The starting design is a 90-residue minibinder directed at the putative HNH nuclease YajD from Bacillales.

Target sequence: MVVKSKKPCSQPGCISLTRERFCDQHKQDAAKQYDLYQRDSVTTRFYKSMPWRKLRASALNRDNYLCQDCMKKKRLTPAEMVHHEVEVKEDWSRRLDITNLTSLCNSCHNKRHTEKGGSH

Starting binder sequence: DNPIDISKEKLFEQADFIAEFIKGNEFSEEEIKDYLEQIRGLYVPMMKIIRKRLEENPDDEKARKAMKRVKKLYTKLLQVLQKAKQRANQ

A model of the two together, with the target as the first chain:
């Protein structure tokens, strides 16, 4: 059995040697940061999920990769995102409902959020 | 609200839909000119990128195929827009 050689910890500025990606201290720190992100950001995790990616692709294909708000104004603008009409945080049960999705360019998406009073 | 990096090539794949959308609606000559400018604004930068790839590697077959496809779809859209412009002047 070959023992892996030690190398510097992957944390910038750390000089500890380890046989893994992080030394024991920075492995603990990375785990703590990961747990905080998971608890703070169920919505962020949803947007990285495979079911969302499949549904987003379906919505884009339905919308011909065009911003739907611009089409109402007779403008041909590429879609840059897929927007939930009822936000995921407002109604979790509709997060995978394709009828709740609209393809938009960033300008039209920003306009909708500005009119709603803006949120971070 | 998950931003998407949409390839401009995918938009040109919608050329048939765009052509039917233009035919199925009554657009003024000015609206058709605006569509032409928008489509040109996507085409010119994309072709600059493709040409630069071919200058760096003339044997880049993926870039050669993309050049042919994008030119073909752009020419198709121009023909549809020119016909729609002629009808709008009548």
């Amino acid at each position: 059995m070959v023992v892996k050689s030690k190398k510097p910890c992957s944390q910038p500025g750390c000089i500890s040697l380890t046989r893994e990606r992080f030394c024991d201290q920075h492995k603990q720190d990375a785990a703590k940061q990961y747990d905080l992100y998971q608890r703070d950001s169920v919505t962020t995790r949803f947007y990285k999920s495979m079911p969302w990616r499949k549904l987003r692709a379906s919505a884009l294909n339905r919308d011909n990769y065009l911003c739907q708000d611009c089409m109402k104004k007779k403008r041909l603008t590429p879609a840059e995102m897929v927007h939930h009409e009822v936000e995921v945080k407002e109604d979790w049960s509709r997060r995978l409902d394709i009828t709740n999705l609209t393809s938009l360019c960033n300008s039209c998406h920003n306009k909708r959020h500005t009119e709603k009073g803006g949120s971070h | 609200d998950n931003p998407i990096d949409i390839s401009k090539e995918k938009l040109f794949e919608q050329a048939d839909f765009i052509a039917e959308f233009i035919k199925g609606n009554e657009f003024s000559e000015e609206e058709i000119k605006d569509y032409l400018e928008q489509i040109r604004g996507l085409y010119v930068p994309m072709m600059k990128i493709i040409r630069k790839r071919l200058e760096e590697n003339p044997d880049d077959e993926k870039a050669r195929k993309a050049m042919k496809r994008v030119k073909k779809l752009y020419t198709k859209l121009l023909q549809v827009l020119q016909k729609a412009k002629q009808r709008a002047n009548q």

All structures and binding outcomes here are computed by a predictive model, not measured.

The binder's N-terminal loop lies along the target, with Ile4 against target Arg56, Leu60, Glu80 and Met81. On binder helix 1, Gln14 meets target Asn64, while Phe17, Ile18 and Phe21 cover a hydrophobic patch formed by target Leu66, Met71 and Leu76. The following loop and helix 2 contact the target stretch from Lys74 to Pro78. Each step mutates the best design so far, called the parent.

## Step 1: Q14N

Binder Gln14 packs against target Asn64 and hydrogen-bonds to it. In the predictions, Q14N seems unfavorable to binding, and the parent stays. The variant cannot be placed reliably on the target, so its contacts are unknown. Asparagine keeps the amide but is a methylene shorter, and may not reach its partner.

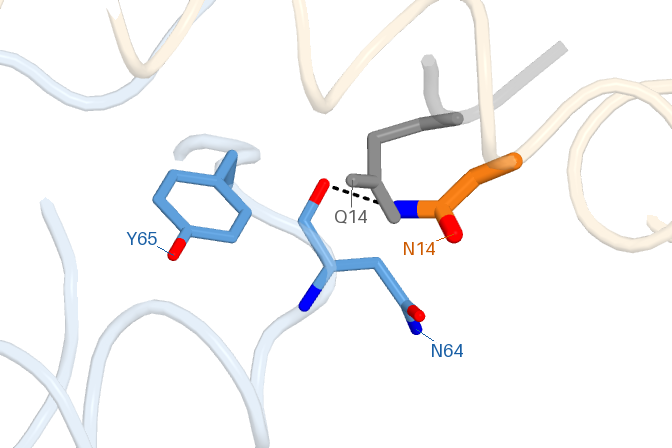
Q14N near target Asn64 and Tyr65, with the old side chain gray, the new one orange and target residues blue. Here and below, any dashes link polar atoms that lie close in one sampled model; the description keeps to bonds found in a majority of the models.

## Step 2: L11K/F21Y/Q38N

Binder Leu11 touches target Leu66 and Pro78, Phe21 touches Met71 and Leu76, and Gln38 hydrogen-bonds to the Leu76 backbone. Calculations indicate that L11K/F21Y/Q38N disfavors complex formation, and it is dropped. Again, no dependable pose emerges. Polar groups on hydrophobic surfaces or a shortened amide could be responsible, but the effects cannot be separated.

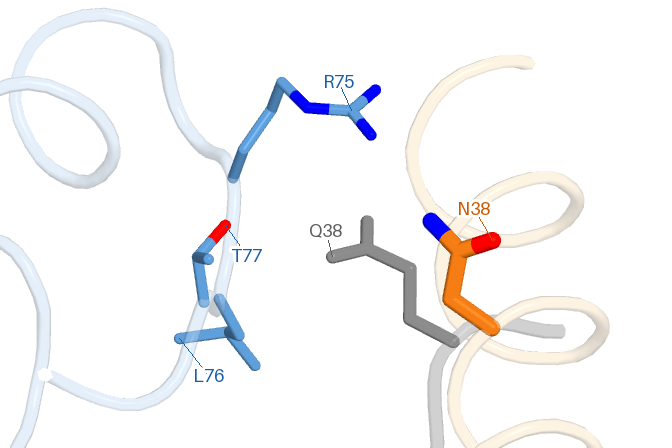
Q38N near target Arg75, Leu76 and Thr77, with the variant laid onto the parent's pose.

## Step 3: Y35L

Tyr35, on binder helix 2, lies against target Lys74, Arg75 and Leu76 and hydrogen-bonds to the Lys74 backbone. Predicted binding strength for Y35L is far higher, and this variant becomes the parent.

Leu35 touches only Leu76. Binder Phe21 now reaches target Lys74, while Asp1 and Ile6 lose some contacts. The smaller side chain may let the helices settle more closely around Leu76, outweighing the lost hydrogen bond.

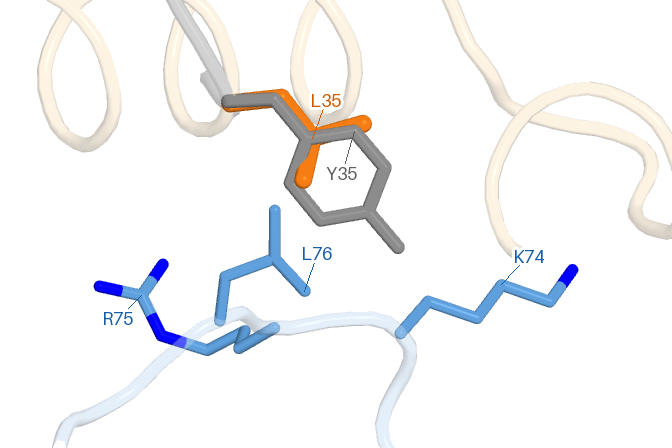
Y35L beside target Lys74, Arg75 and Leu76.

## Step 4: F17V

Binder Phe17 spans target Asn64, Leu66 and Met71. With F17V, the binder is expected to hold the target far more loosely, so phenylalanine stays. Val17 touches only Asn64, and binder Gln14 loses its hydrogen bond to that residue. Valine is probably too short to cover the hydrophobic patch, and its β-branching suits a helix poorly.

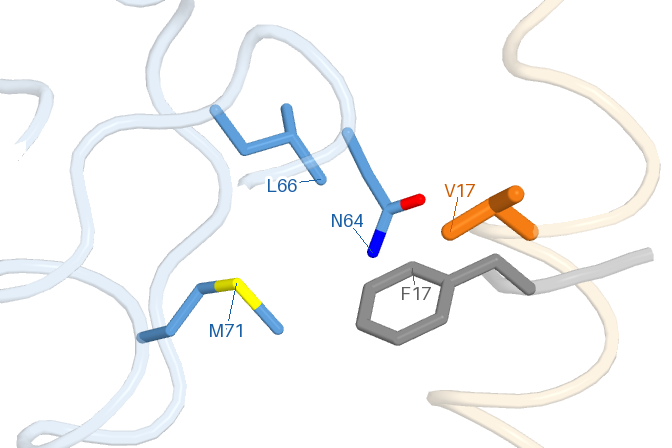
F17V facing target Asn64, Leu66 and Met71.

## Step 5: F27I

Phe27, in the loop between binder helices 1 and 2, rests against target Lys74. F27I is predicted to make a much poorer binder and is discarded. Ile27 still touches Lys74, though binder Gln38 no longer packs against target Leu76. These changes hardly explain so large a loss. A flat ring may cradle the lysine's hydrocarbon chain better, or support the loop.

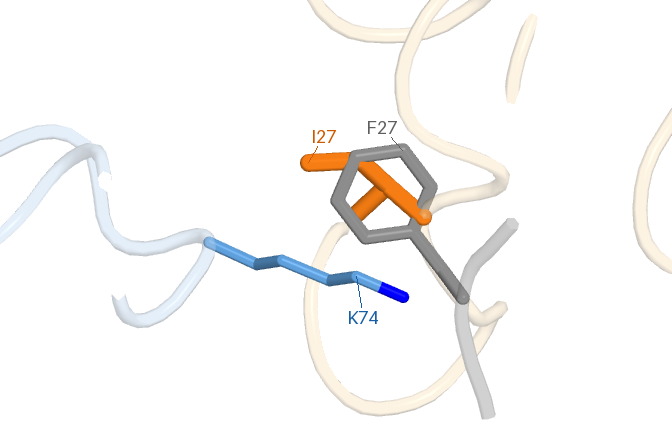
F27I next to target Lys74.

## Step 6: F21W

Phe21, on binder helix 1, now contacts target Met71, Lys74 and Leu76. For F21W, the model expects binding to rise, and the mutation is carried forward. Trp21 keeps the same partners, and binder Ile39 gains contact with Leu76. The larger indole probably fills this nonpolar space more completely.

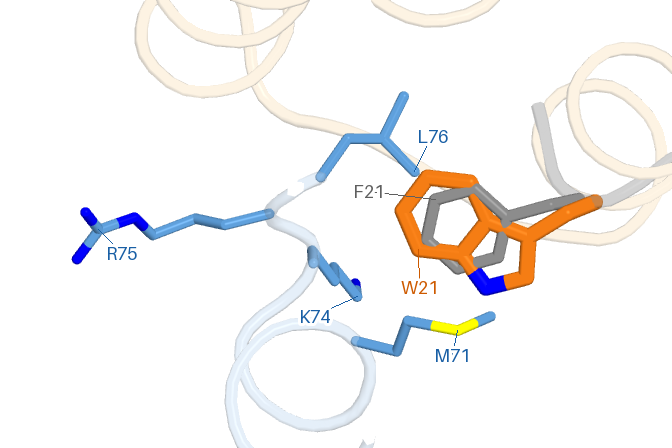
F21W among target Met71, Lys74, Arg75 and Leu76.

## Step 7: N2A/L11M/E31D

In the parent, binder Asn2 touches target Tyr47 and Trp52, Leu11 touches Tyr65 and Pro78, and Glu31 touches Lys74. In the model, N2A/L11M/E31D appears favorable to binding, and all three mutations enter the parent.

The Ala2 backbone hydrogen-bonds to target Arg56, Met11 has no lasting contact, and Asp31 stays against Lys74. Binder Ile4 gains target Tyr65, and Lys10 gains Asn61. Binder Gln14 packs less extensively but now hydrogen-bonds to the Asn64 backbone. The N-terminal region may be better seated, although no single mutation can be credited.

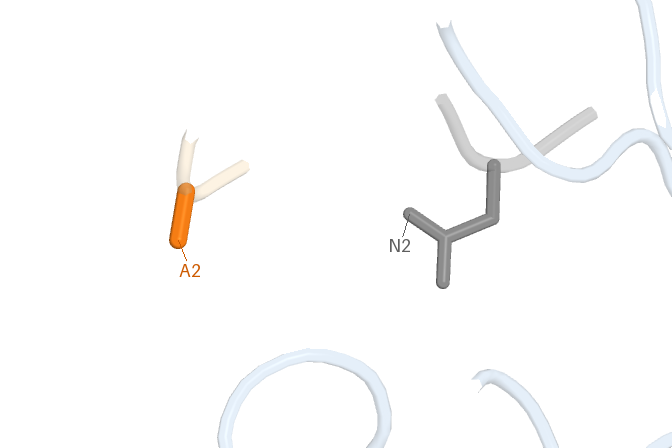
N2A with the old binder laid onto the new pose and no target residue close enough to draw.

## Step 8: Q14R

Binder Gln14 now pairs its hydrogen bond to the target Asn64 backbone with packing against Leu66. Calculations indicate that Q14R strongly disfavors complex formation, so it is not kept.

Arg14 hydrogen-bonds to Asn61 and Asn64 and lies against Tyr65, and binder Ser7, Lys8 and Met11 gain contacts. However, Ala2 loses its bond to target Arg56, and Ile4 leaves Leu60 and Tyr65. The long side chain may unseat the N-terminal loop. Together with Q14N, this suggests that glutamine's length suits the site.

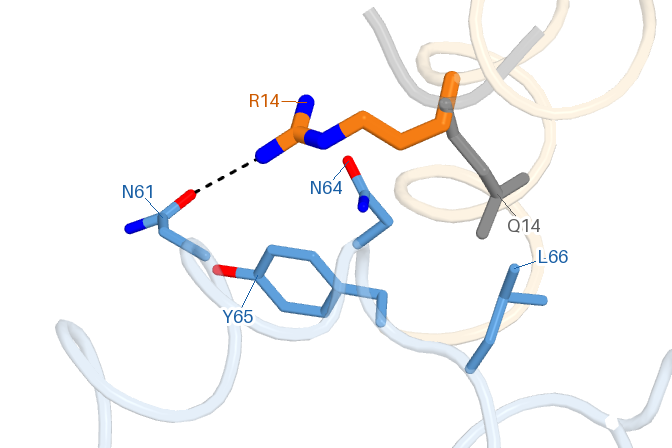
Q14R near target Asn61, Asn64, Tyr65 and Leu66.

## Step 9: I4V

Binder Ile4 sits against target Leu60, Tyr65, Glu80 and Met81. Computed binding strength for I4V is about level with the parent, which is retained. Val4 trades Met81 for Ala79 and keeps the other partners. Either branched hydrophobic side chain appears adequate here.

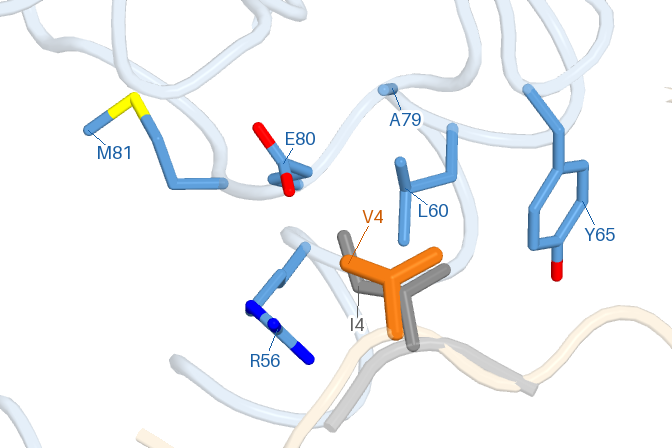
I4V amid target Arg56, Leu60, Tyr65, Ala79, Glu80 and Met81.

## Step 10: K10Y/F27Q/L35I

Binder Lys10 lies along target Asn61 and Tyr65, Phe27 along Lys74, and Leu35 against Leu76. With K10Y/F27Q/L35I, the modelled binder grips the target much more loosely, and the set is rejected.

Tyr10 keeps only Tyr65, neither Gln27 nor Ile35 holds a stable contact, and the N-terminal loop loses some of its hold. Removing the ring at position 27 could suffice, given F27I, but the other mutations may contribute.

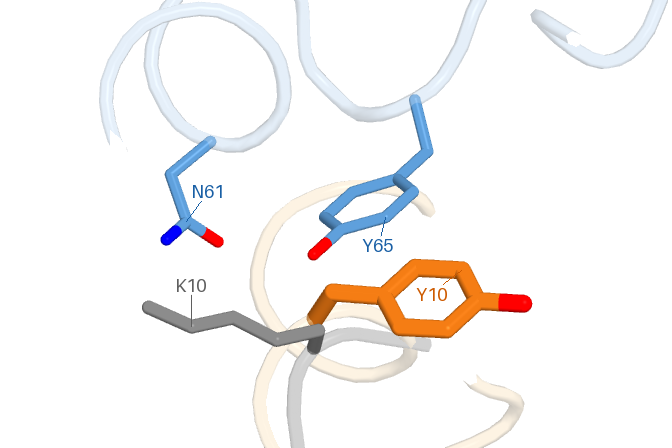
K10Y beside target Asn61 and Tyr65.

## Step 11: D34S

Asp34, on binder helix 2, forms a salt bridge with target Arg75. D34S is predicted to leave binding essentially unchanged, and the parent stands. Ser34 still touches Arg75, binder Leu35 now does too, and Asp31 takes over the salt bridge. The neighboring acid may compensate for the one removed.

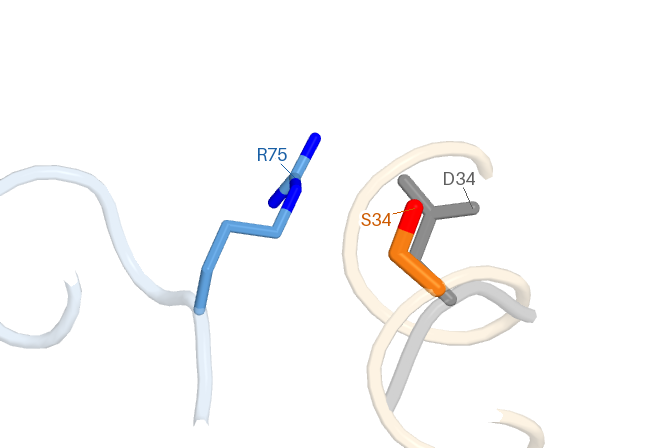
D34S next to target Arg75.

## Step 12: D5E

Asp5, in the binder's N-terminal loop, only grazes target Tyr65. For D5E, the model expects binding to hold steady, and aspartate remains. Glu5 is just as peripheral, although binder Lys10 gains a hydrogen bond to the target Asn61 backbone. Lengthening an acid at the rim probably changes little.

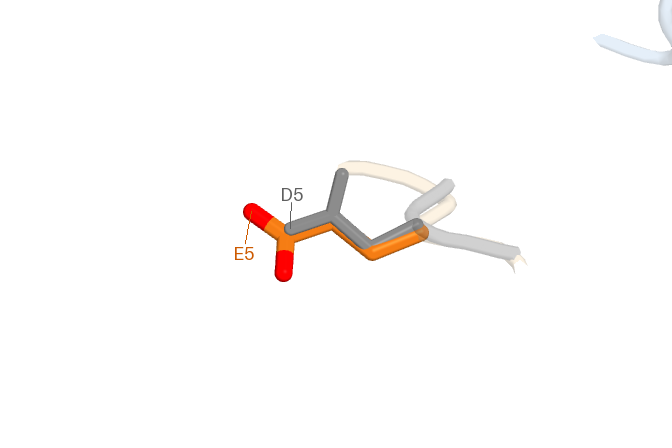
D5E, with no target residue near enough to be shown.

## Step 13: E13R

Glu13, on binder helix 1, has no persistent contact with the target. E13R seems inconsequential for predicted binding and is not adopted. Arg13 merely brushes target Asn61 and Asn64, probably too lightly for the charge reversal to matter.

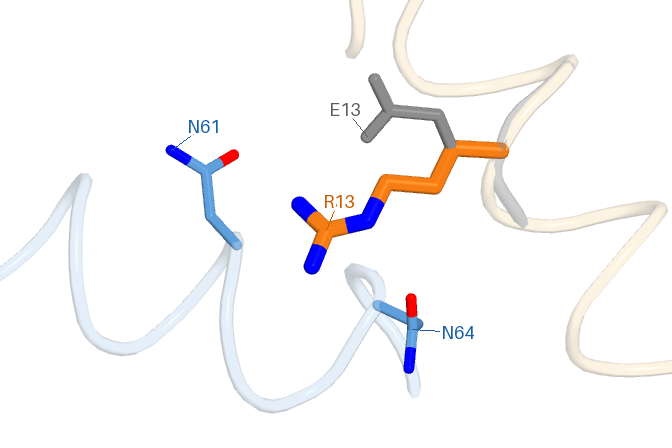
E13R near target Asn61 and Asn64.

## Step 14: W21F

Binder Trp21 contacts target Met71, Lys74 and Leu76, and W21F restores the starting residue. Calculations indicate that this strongly disfavors complex formation, so tryptophan stays.

Phe21 touches the same residues, but binder Gln14 and Ile18 lose target Leu66, and Ile39 loses Leu76. As in step 6, the larger ring seems to help its neighbors pack against the target.

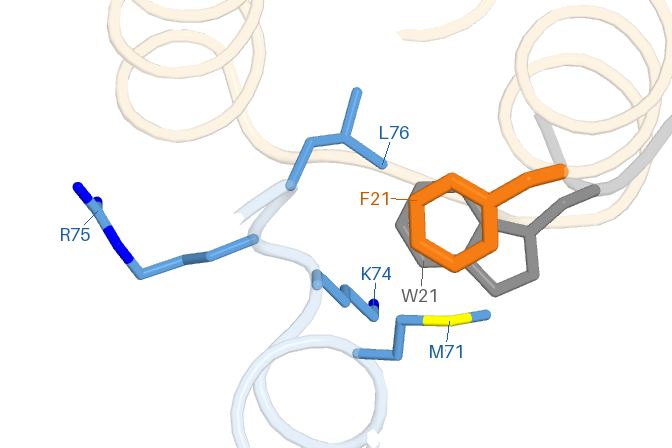
W21F among target Met71, Lys74, Arg75 and Leu76.

## Step 15: D31Y

Asp31, on binder helix 2, rests against target Lys74. Predicted binding strength for D31Y is far below that of the parent, which is kept.

Tyr31 stays on Lys74 and hydrogen-bonds to its backbone, but the binder shifts. Although Met11 and Gln14 gain contacts, Ala2 loses target Arg56, and Ile4 and Ile6 leave Tyr65. The bulky ring may displace the binder, and it removes a negative charge beside target Lys74 and Arg75.

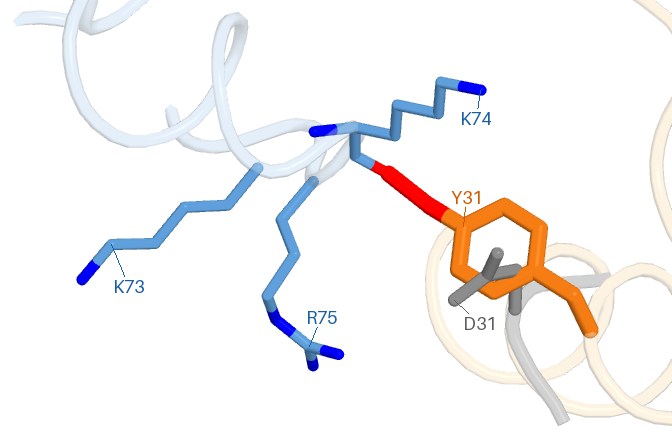
D31Y near target Lys73, Lys74 and Arg75.

## Step 16: D31P

D31P replaces the same aspartate beside target Lys74. The binder is expected to hold the target far more loosely, and the mutation is discarded.

Pro31 makes no lasting contact, and the pose moves again. Binder Met11 and Gln14 gain contacts, while Ala2, Ile4 and Lys10 lose target Arg56, Tyr65 and Asn61, respectively. Proline may disturb the helix, but the similar result with tyrosine suggests that losing the acid matters in both cases.

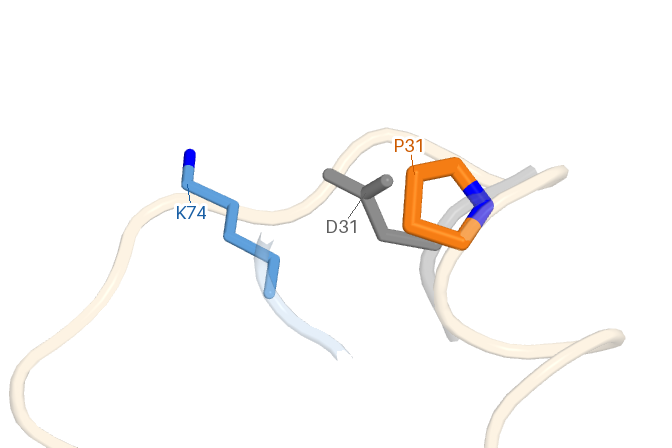
D31P next to target Lys74.

## The final design

The best design is the parent from step 7, carrying N2A/L11M/F21W/E31D/Y35L. It is predicted to bind far better than the starting design, and its interface is modelled with confidence.

Final binder sequence: DAPIDISKEKMFEQADFIAEWIKGNEFSEEDIKDLLEQIRGLYVPMMKIIRKRLEENPDDEKARKAMKRVKKLYTKLLQVLQKAKQRANQ

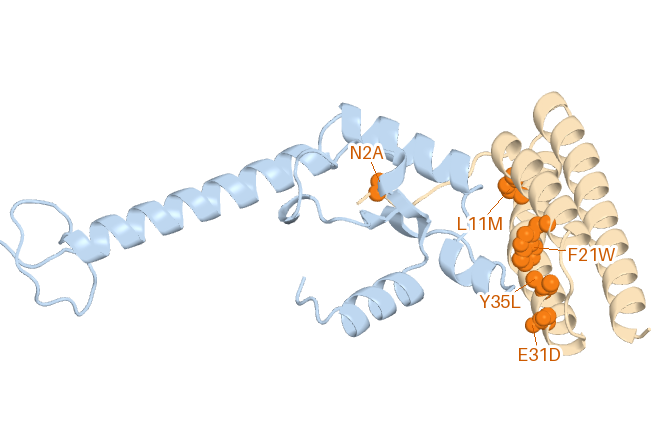
The whole final complex, with the target pale blue, the binder pale orange and side chains that differ from the start as orange spheres.

## What this target wants from a binder

The predictions favor thorough hydrophobic coverage of target Leu66, Met71 and Leu76. Large aromatic side chains, binder Phe17 and Trp21, supply it with help from Ile18 and Ile39. Position 35 does better with leucine than tyrosine. Around target Lys74 and Arg75, the model prefers phenylalanine at binder position 27 and an acid at 31.

At the other end, glutamine at binder position 14 suits target Asn64, and either isoleucine or valine at 4 serves against target Leu60 and Tyr65. Positions 5, 13 and 34 tolerate the substitutions tried.

The predictions argue against shrinking the aromatics at 17, 21 or 27, putting asparagine or arginine at 14, and putting tyrosine or proline at 31. A new hydrogen bond appears to be a poor trade when it loosens packing elsewhere.